Student: What is the target, and how does the starting design sit on it?

Tutor: The target is a Knr4/Smi1-like domain-containing protein from an unclassified Nostoc, possibly just one domain of it, and the binder is an antibody Fv. All structures and binding changes here are model predictions, not observations.

Student: Here are the sequences, numbered sequentially along each chain.

Target: MEFRKKFEMMTEKLQANRNVKIIKLAFNRQATEKELVMARNYANRELPTEVERFFREMNGFSMEWEHTIEAIKEDDDSDKGYINILPIQEIFRDWKNTTWFDTGDAEEYKGVLPMDFFIPEACAAFYQHPEQELQNTIYYHYFGEDLLNTRYTFLEYIDRLIEARGYFYWIHTLCNGFEENLTVEGFRRKMPLIFDDYNDHLFHPISAG

Starting design: VH: DVQLQESGPSLVKPSQTLSLTCSVTGDSVASGQWSWIRKFPGNRLEYMGFVLYDGYTRYNPSLKSRISITRDTSKNQYYLDLNSVTTEDTATYYCANLGFGYWGQGTLVTVSA VL: DIVLTQSPATLSVTPGNSVSLSCRASQSVSYRLHWYQQKSHESPRLLIKYANRLLSGIPSRFSGSGSGTDFTLSINSVETEDFGMYFCQQRYDHYKTFGGGTKLEIK

Tutor: VH rests on the target's Asn97, Thr98, Phe101, Pro120 and Glu121, with VH Arg58 forming salt bridges to Asp77 and Glu121. VL Arg91 and Lys96 pair with target Glu145, and VL Arg32 with Asp146. VL Tyr92 lies along the target loop from Gly177 to Asn181, hydrogen bonding to its backbone. This design is our first reference, the best so far against which each step is compared.

Student: What does VH D54S do?

Tutor: Predicted affinity is lower. Asp54, in CDR-H2, only grazes target Pro120, yet with serine the model cannot place the binder confidently. So faint a contact does not explain the result.

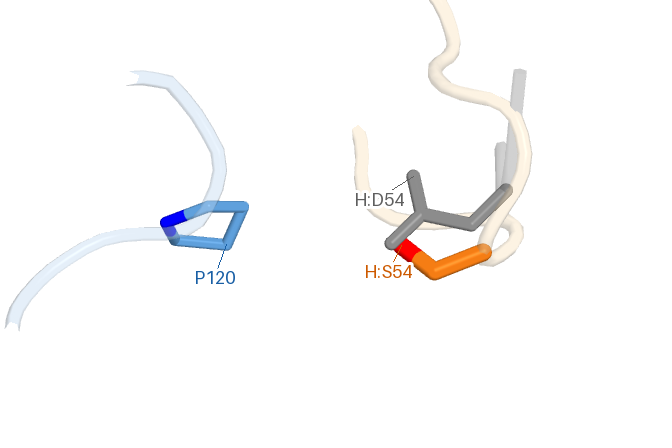
VH D54S is shown beside target Pro120, with the old side chain gray, the new one orange and target residues blue. Dashes in these pictures mark polar contacts in a single prediction; the text counts only contacts that most of the models share.

Student: And VH L52F + VL R91S?

Tutor: The pair ranks lower. VH Leu52 in CDR-H2 packs against target Pro120 and Glu121, and VL Arg91 in CDR-L3 bridges to Glu145. The variant has no reliable pose. Phenylalanine may crowd its site and serine cannot supply the charge, but their effects cannot be separated.

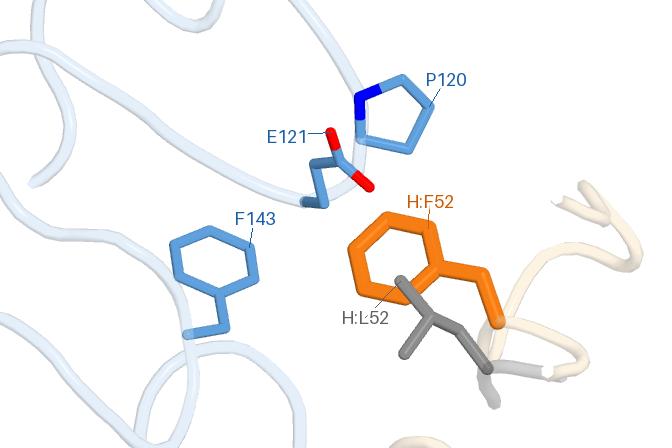
VH L52F is laid onto the earlier design's pose, near target Pro120, Glu121 and Phe143.

Student: What about VH Y53W?

Tutor: It ranks lower. Tyr53, also in CDR-H2, leans on target Thr98, and with tryptophan the binding position becomes uncertain. Perhaps the larger ring does not fit.

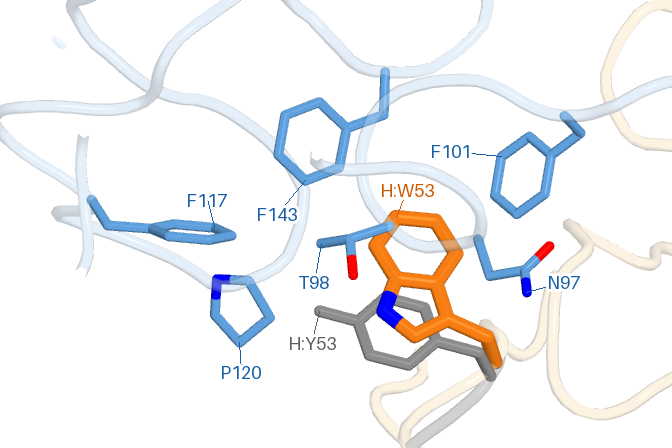
VH Y53W is laid onto the earlier design's pose, among target Thr98, Phe101, Phe117 and Pro120.

Student: How does VH Y53F compare with the reference?

Tutor: Predicted affinity is lower here too, again without a dependable pose. Phenylalanine keeps the ring that meets target Thr98 and removes only the hydroxyl. Since tryptophan also lacks that group, the hydroxyl may matter more than size.

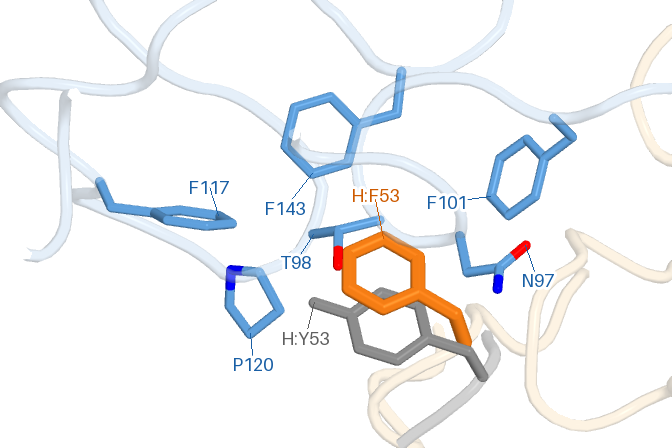
VH Y53F is overlaid on the earlier design's pose, near target Thr98, Phe117, Pro120 and Phe143.

Student: What happens with VH G32W + Y102D?

Tutor: That variant ranks lower. Gly32 in CDR-H1 just brushes target Phe101, as Tyr102 in CDR-H3 does target Thr103, and no convincing complex emerges after the change. Adding bulk at a glycine or removing an aromatic ring could disturb these loops, though neither substitution is isolated.

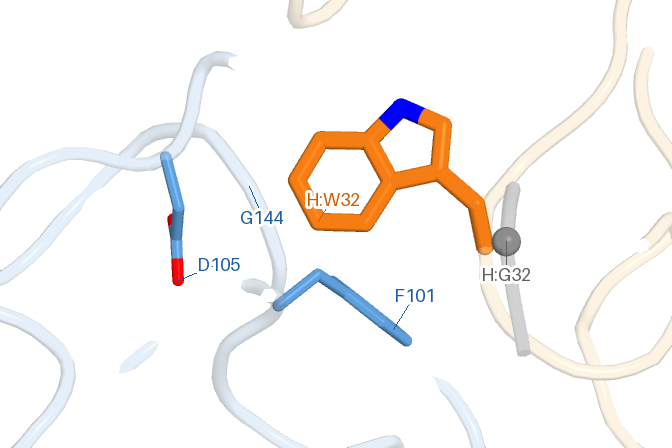
VH G32W is shown with target Phe101, Asp105 and Gly144.

Student: How about VL R32F + D93E?

Tutor: Predicted affinity is much higher. In CDR-L1, Arg32 bridged to target Asp146 and touched Phe178, whereas Phe32 packs against Leu148, Gly177 and Phe178. In CDR-L3, Asp93 hardly reached target Leu182, but Glu93 packs against it and hydrogen bonds to its backbone. VL Ser30 and Tyr31 also gain hydrogen bonds to the target backbone at Gly177 and Asn176, respectively.

An aromatic ring plausibly suits this greasy patch, and glutamate reaches one carbon farther, but the credit belongs to the pair. Both carry forward into the new reference.

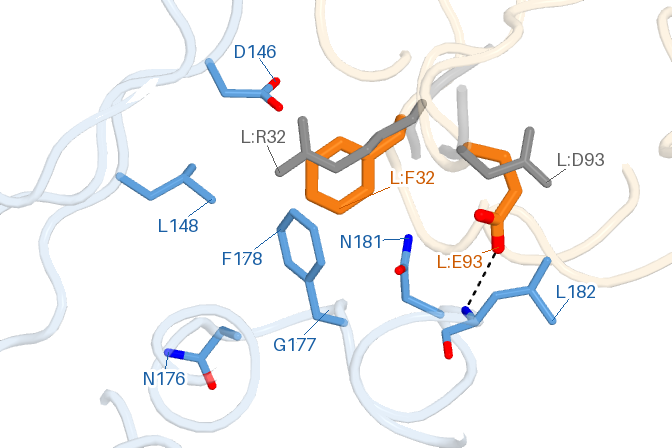
VL R32F + D93E is shown with target Asp146, Leu148, Gly177, Phe178 and Leu182.

Student: What comes of VH D27S + VL S30V?

Tutor: It ranks lower. VH position 27, in CDR-H1, has no lasting target contact with either residue. VL Val30, in CDR-L1, still packs on target Gly177 but lacks the hydroxyl with which serine bonded to its backbone. VL Ser28 also loses a hydrogen bond to target Glu180. Those losses are a plausible cause, although the VH substitution may contribute.

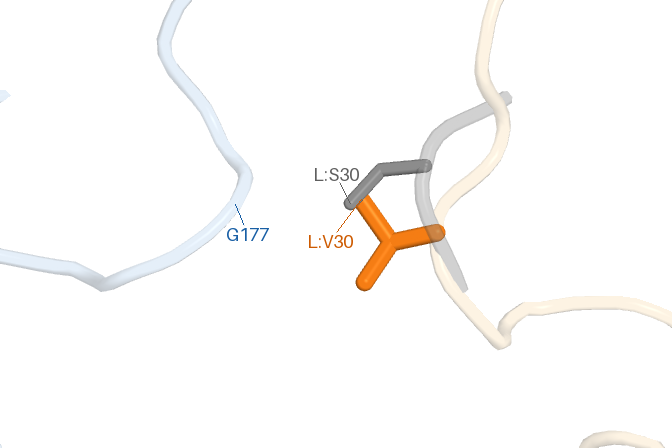
VL S30V is shown beside target Gly177.

Student: And VL E93R?

Tutor: Predicted affinity is much lower. Glu93 holds the backbone of target Leu182, and with arginine the model finds no trustworthy pose. Arginine is longer, positive and unable to accept a hydrogen bond through its side chain, any of which might suit this spot poorly.

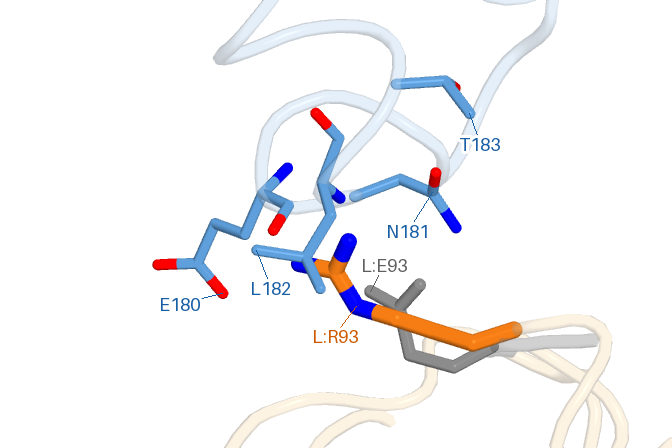
VL E93R is laid onto the earlier design's pose, near target Glu180, Asn181, Leu182 and Thr183.

Student: What does VH G32D + VL E93H give?

Tutor: It ranks about level, so the reference stays. VH Asp32 hydrogen bonds to target Thr103, where glycine only skimmed Asn97 and Phe101. VL His93 gives up the backbone bond to target Leu182 but packs against it and Asn181. Gains and losses may cancel. In this combination, at least, position 93 manages without a negative charge.

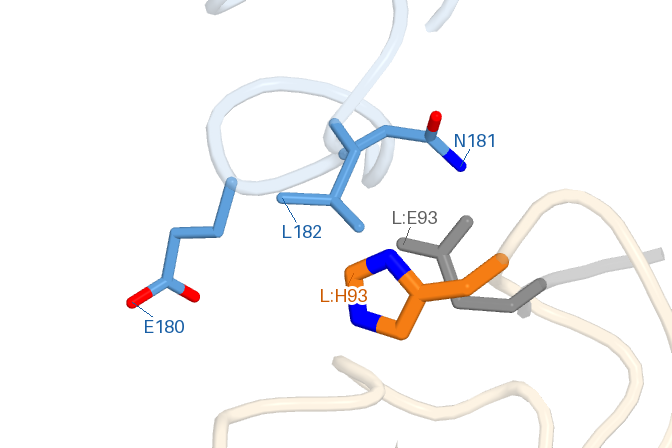
VL E93H is shown with target Glu180, Asn181 and Leu182.

Student: And VH Y53F + VL E93S?

Tutor: This ranks far lower. In the current reference, VH Tyr53 both touches target Thr98 and hydrogen bonds to the backbone of Pro120, a bond the phenylalanine side chain cannot make. Serine is probably too short to replace VL Glu93 against target Leu182. The resulting pose is unreliable, and since Y53F already hurt on its own, serine's share is unknown.

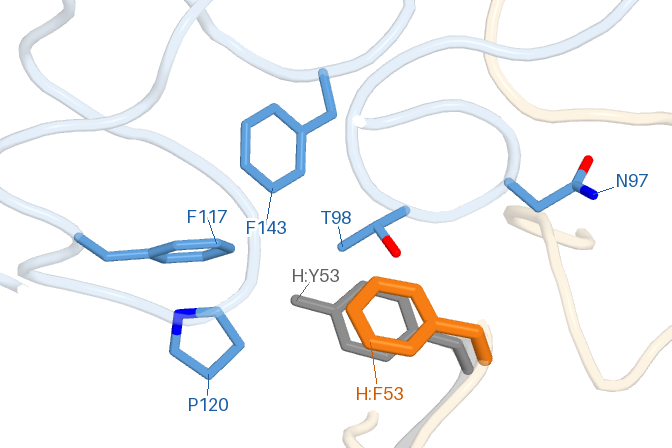
VH Y53F is shown among target Asn97, Thr98, Phe117, Pro120 and Phe143.

Student: What about VH D27E + Y56S?

Tutor: Predicted affinity is essentially unchanged, and neither substitution is kept. Glu27 comes just within reach of target Asn97, which aspartate did not. In CDR-H2, Tyr56 packed against target Pro120 and Glu121, while serine merely grazes Pro120. That packing seems dispensable here, unless Glu27 compensates.

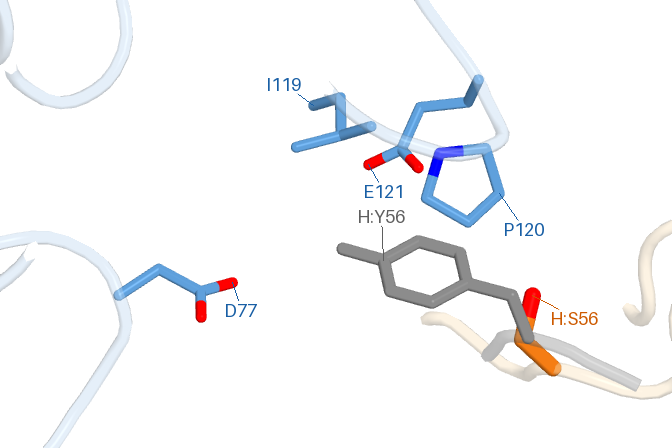
VH Y56S is shown near target Asp77, Ile119, Pro120 and Glu121.

Student: How does VL Y50K fare?

Tutor: It ranks higher and becomes the reference. Tyr50, in CDR-L2, hydrogen bonded to target Asp146 and the backbone of Glu145. Lysine keeps the backbone bond and forms a salt bridge with Asp146. A positive charge probably suits this acidic strand, especially as R32F removed Asp146's earlier partner. Elsewhere, VH Tyr56 gains a hydrogen bond to target Asp77 and loses its packing on Glu121.

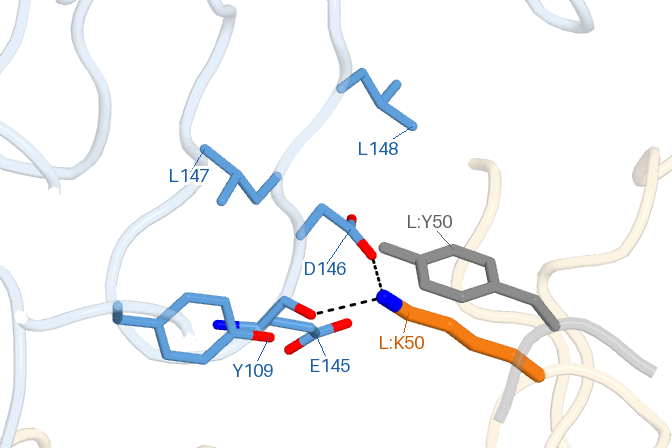
VL Y50K is shown with target Tyr109, Glu145, Asp146 and Leu148.

Student: What does VH Y56N do?

Tutor: Predicted affinity is much lower. Tyr56 now bonds to target Asp77 and packs on Ile119 and Pro120. Asparagine keeps only a faint touch on Pro120, and the binder shifts. Serine was tolerated earlier, but with another substitution and before the Asp77 bond appeared. The ring's value may therefore depend on context, and the contacts do not settle the difference.

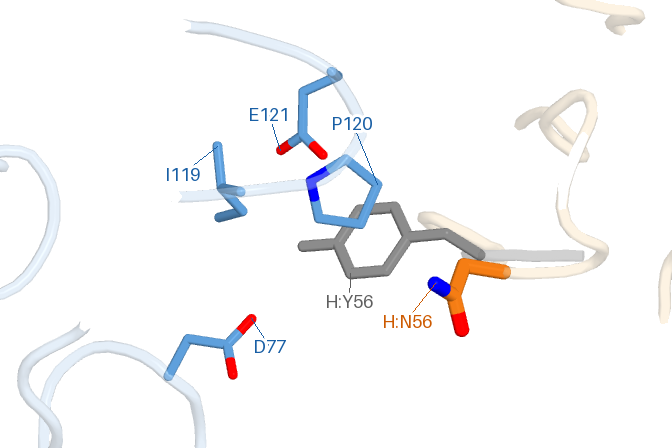
VH Y56N is shown near target Asp77, Ile119, Pro120 and Glu121.

Student: And VH S31I + VL Y31H?

Tutor: The pair ranks higher, and both carry forward. In CDR-H1, Ile31 keeps serine's contact with target Asn97 and adds packing on Phe101, a natural partner for a hydrophobic side chain. In CDR-L1, Tyr31 only brushed target Leu148, and histidine makes no stable contact. VH Gln33 gains a hydrogen bond to target Tyr142, while VH Tyr53 leaves Thr98. Isoleucine is the more visible explanation, but it is not tested alone.

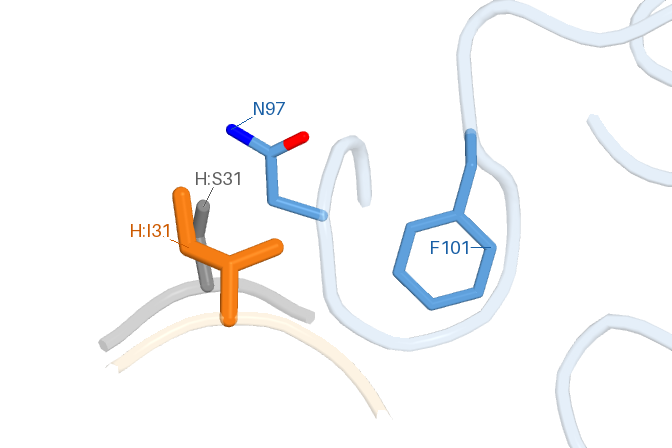
VH S31I is shown with target Asn97 and Phe101.

Student: Which design is best overall?

Tutor: The one carrying VH S31I and VL Y31H + R32F + Y50K + D93E. It ranks far higher than the start, and its interface is predicted with confidence.

Final design: VH: DVQLQESGPSLVKPSQTLSLTCSVTGDSVAIGQWSWIRKFPGNRLEYMGFVLYDGYTRYNPSLKSRISITRDTSKNQYYLDLNSVTTEDTATYYCANLGFGYWGQGTLVTVSA VL: DIVLTQSPATLSVTPGNSVSLSCRASQSVSHFLHWYQQKSHESPRLLIKKANRLLSGIPSRFSGSGSGTDFTLSINSVETEDFGMYFCQQRYEHYKTFGGGTKLEIK

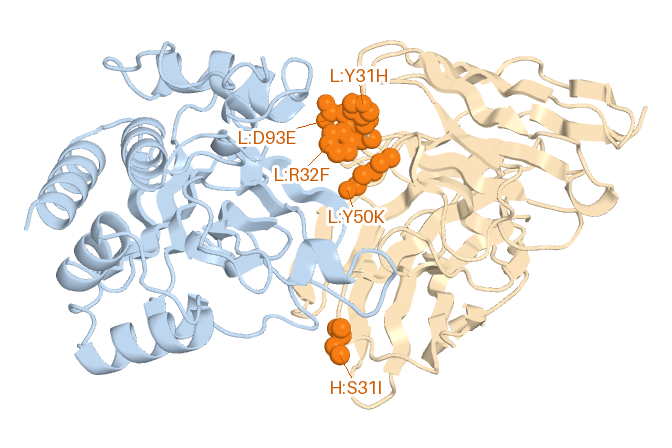
The whole final complex shows the target pale blue, the binder pale orange and the side chains that differ from the start as orange spheres.

Student: So what does this target want from a binder?

Tutor: The predictions favor positive side chains facing its acidic ones. VL Lys50 and Arg91 meet target Asp146 and Glu145, VL Lys49 and Arg53 meet Asp105 and Glu108, and VH Arg58 and Lys64 meet Glu121 and Asp76. Of these, only Lys50 is supported by a single substitution.

They also favor hydrophobic packing, with VL Phe32 on target Phe178, VH Ile31 and Leu98 on Phe101, and VH Leu52 on Pro120. The target's exposed backbone suits hydrogen bonding partners: VL Tyr92 along Gly177 to Asn181, VL Glu93 at Leu182 and VH Tyr53 at Pro120. VH Tyr56 adds both a ring and a bond to target Asp77.

The predictions argue against phenylalanine or tryptophan at VH 53, serine at VH 54, asparagine at VH 56 and arginine at VL 93. Less certainly, since each was tested in a pair, they discourage bulk at VH 32 and 52, and losing the VL Ser30 hydroxyl or the VL Arg91 charge.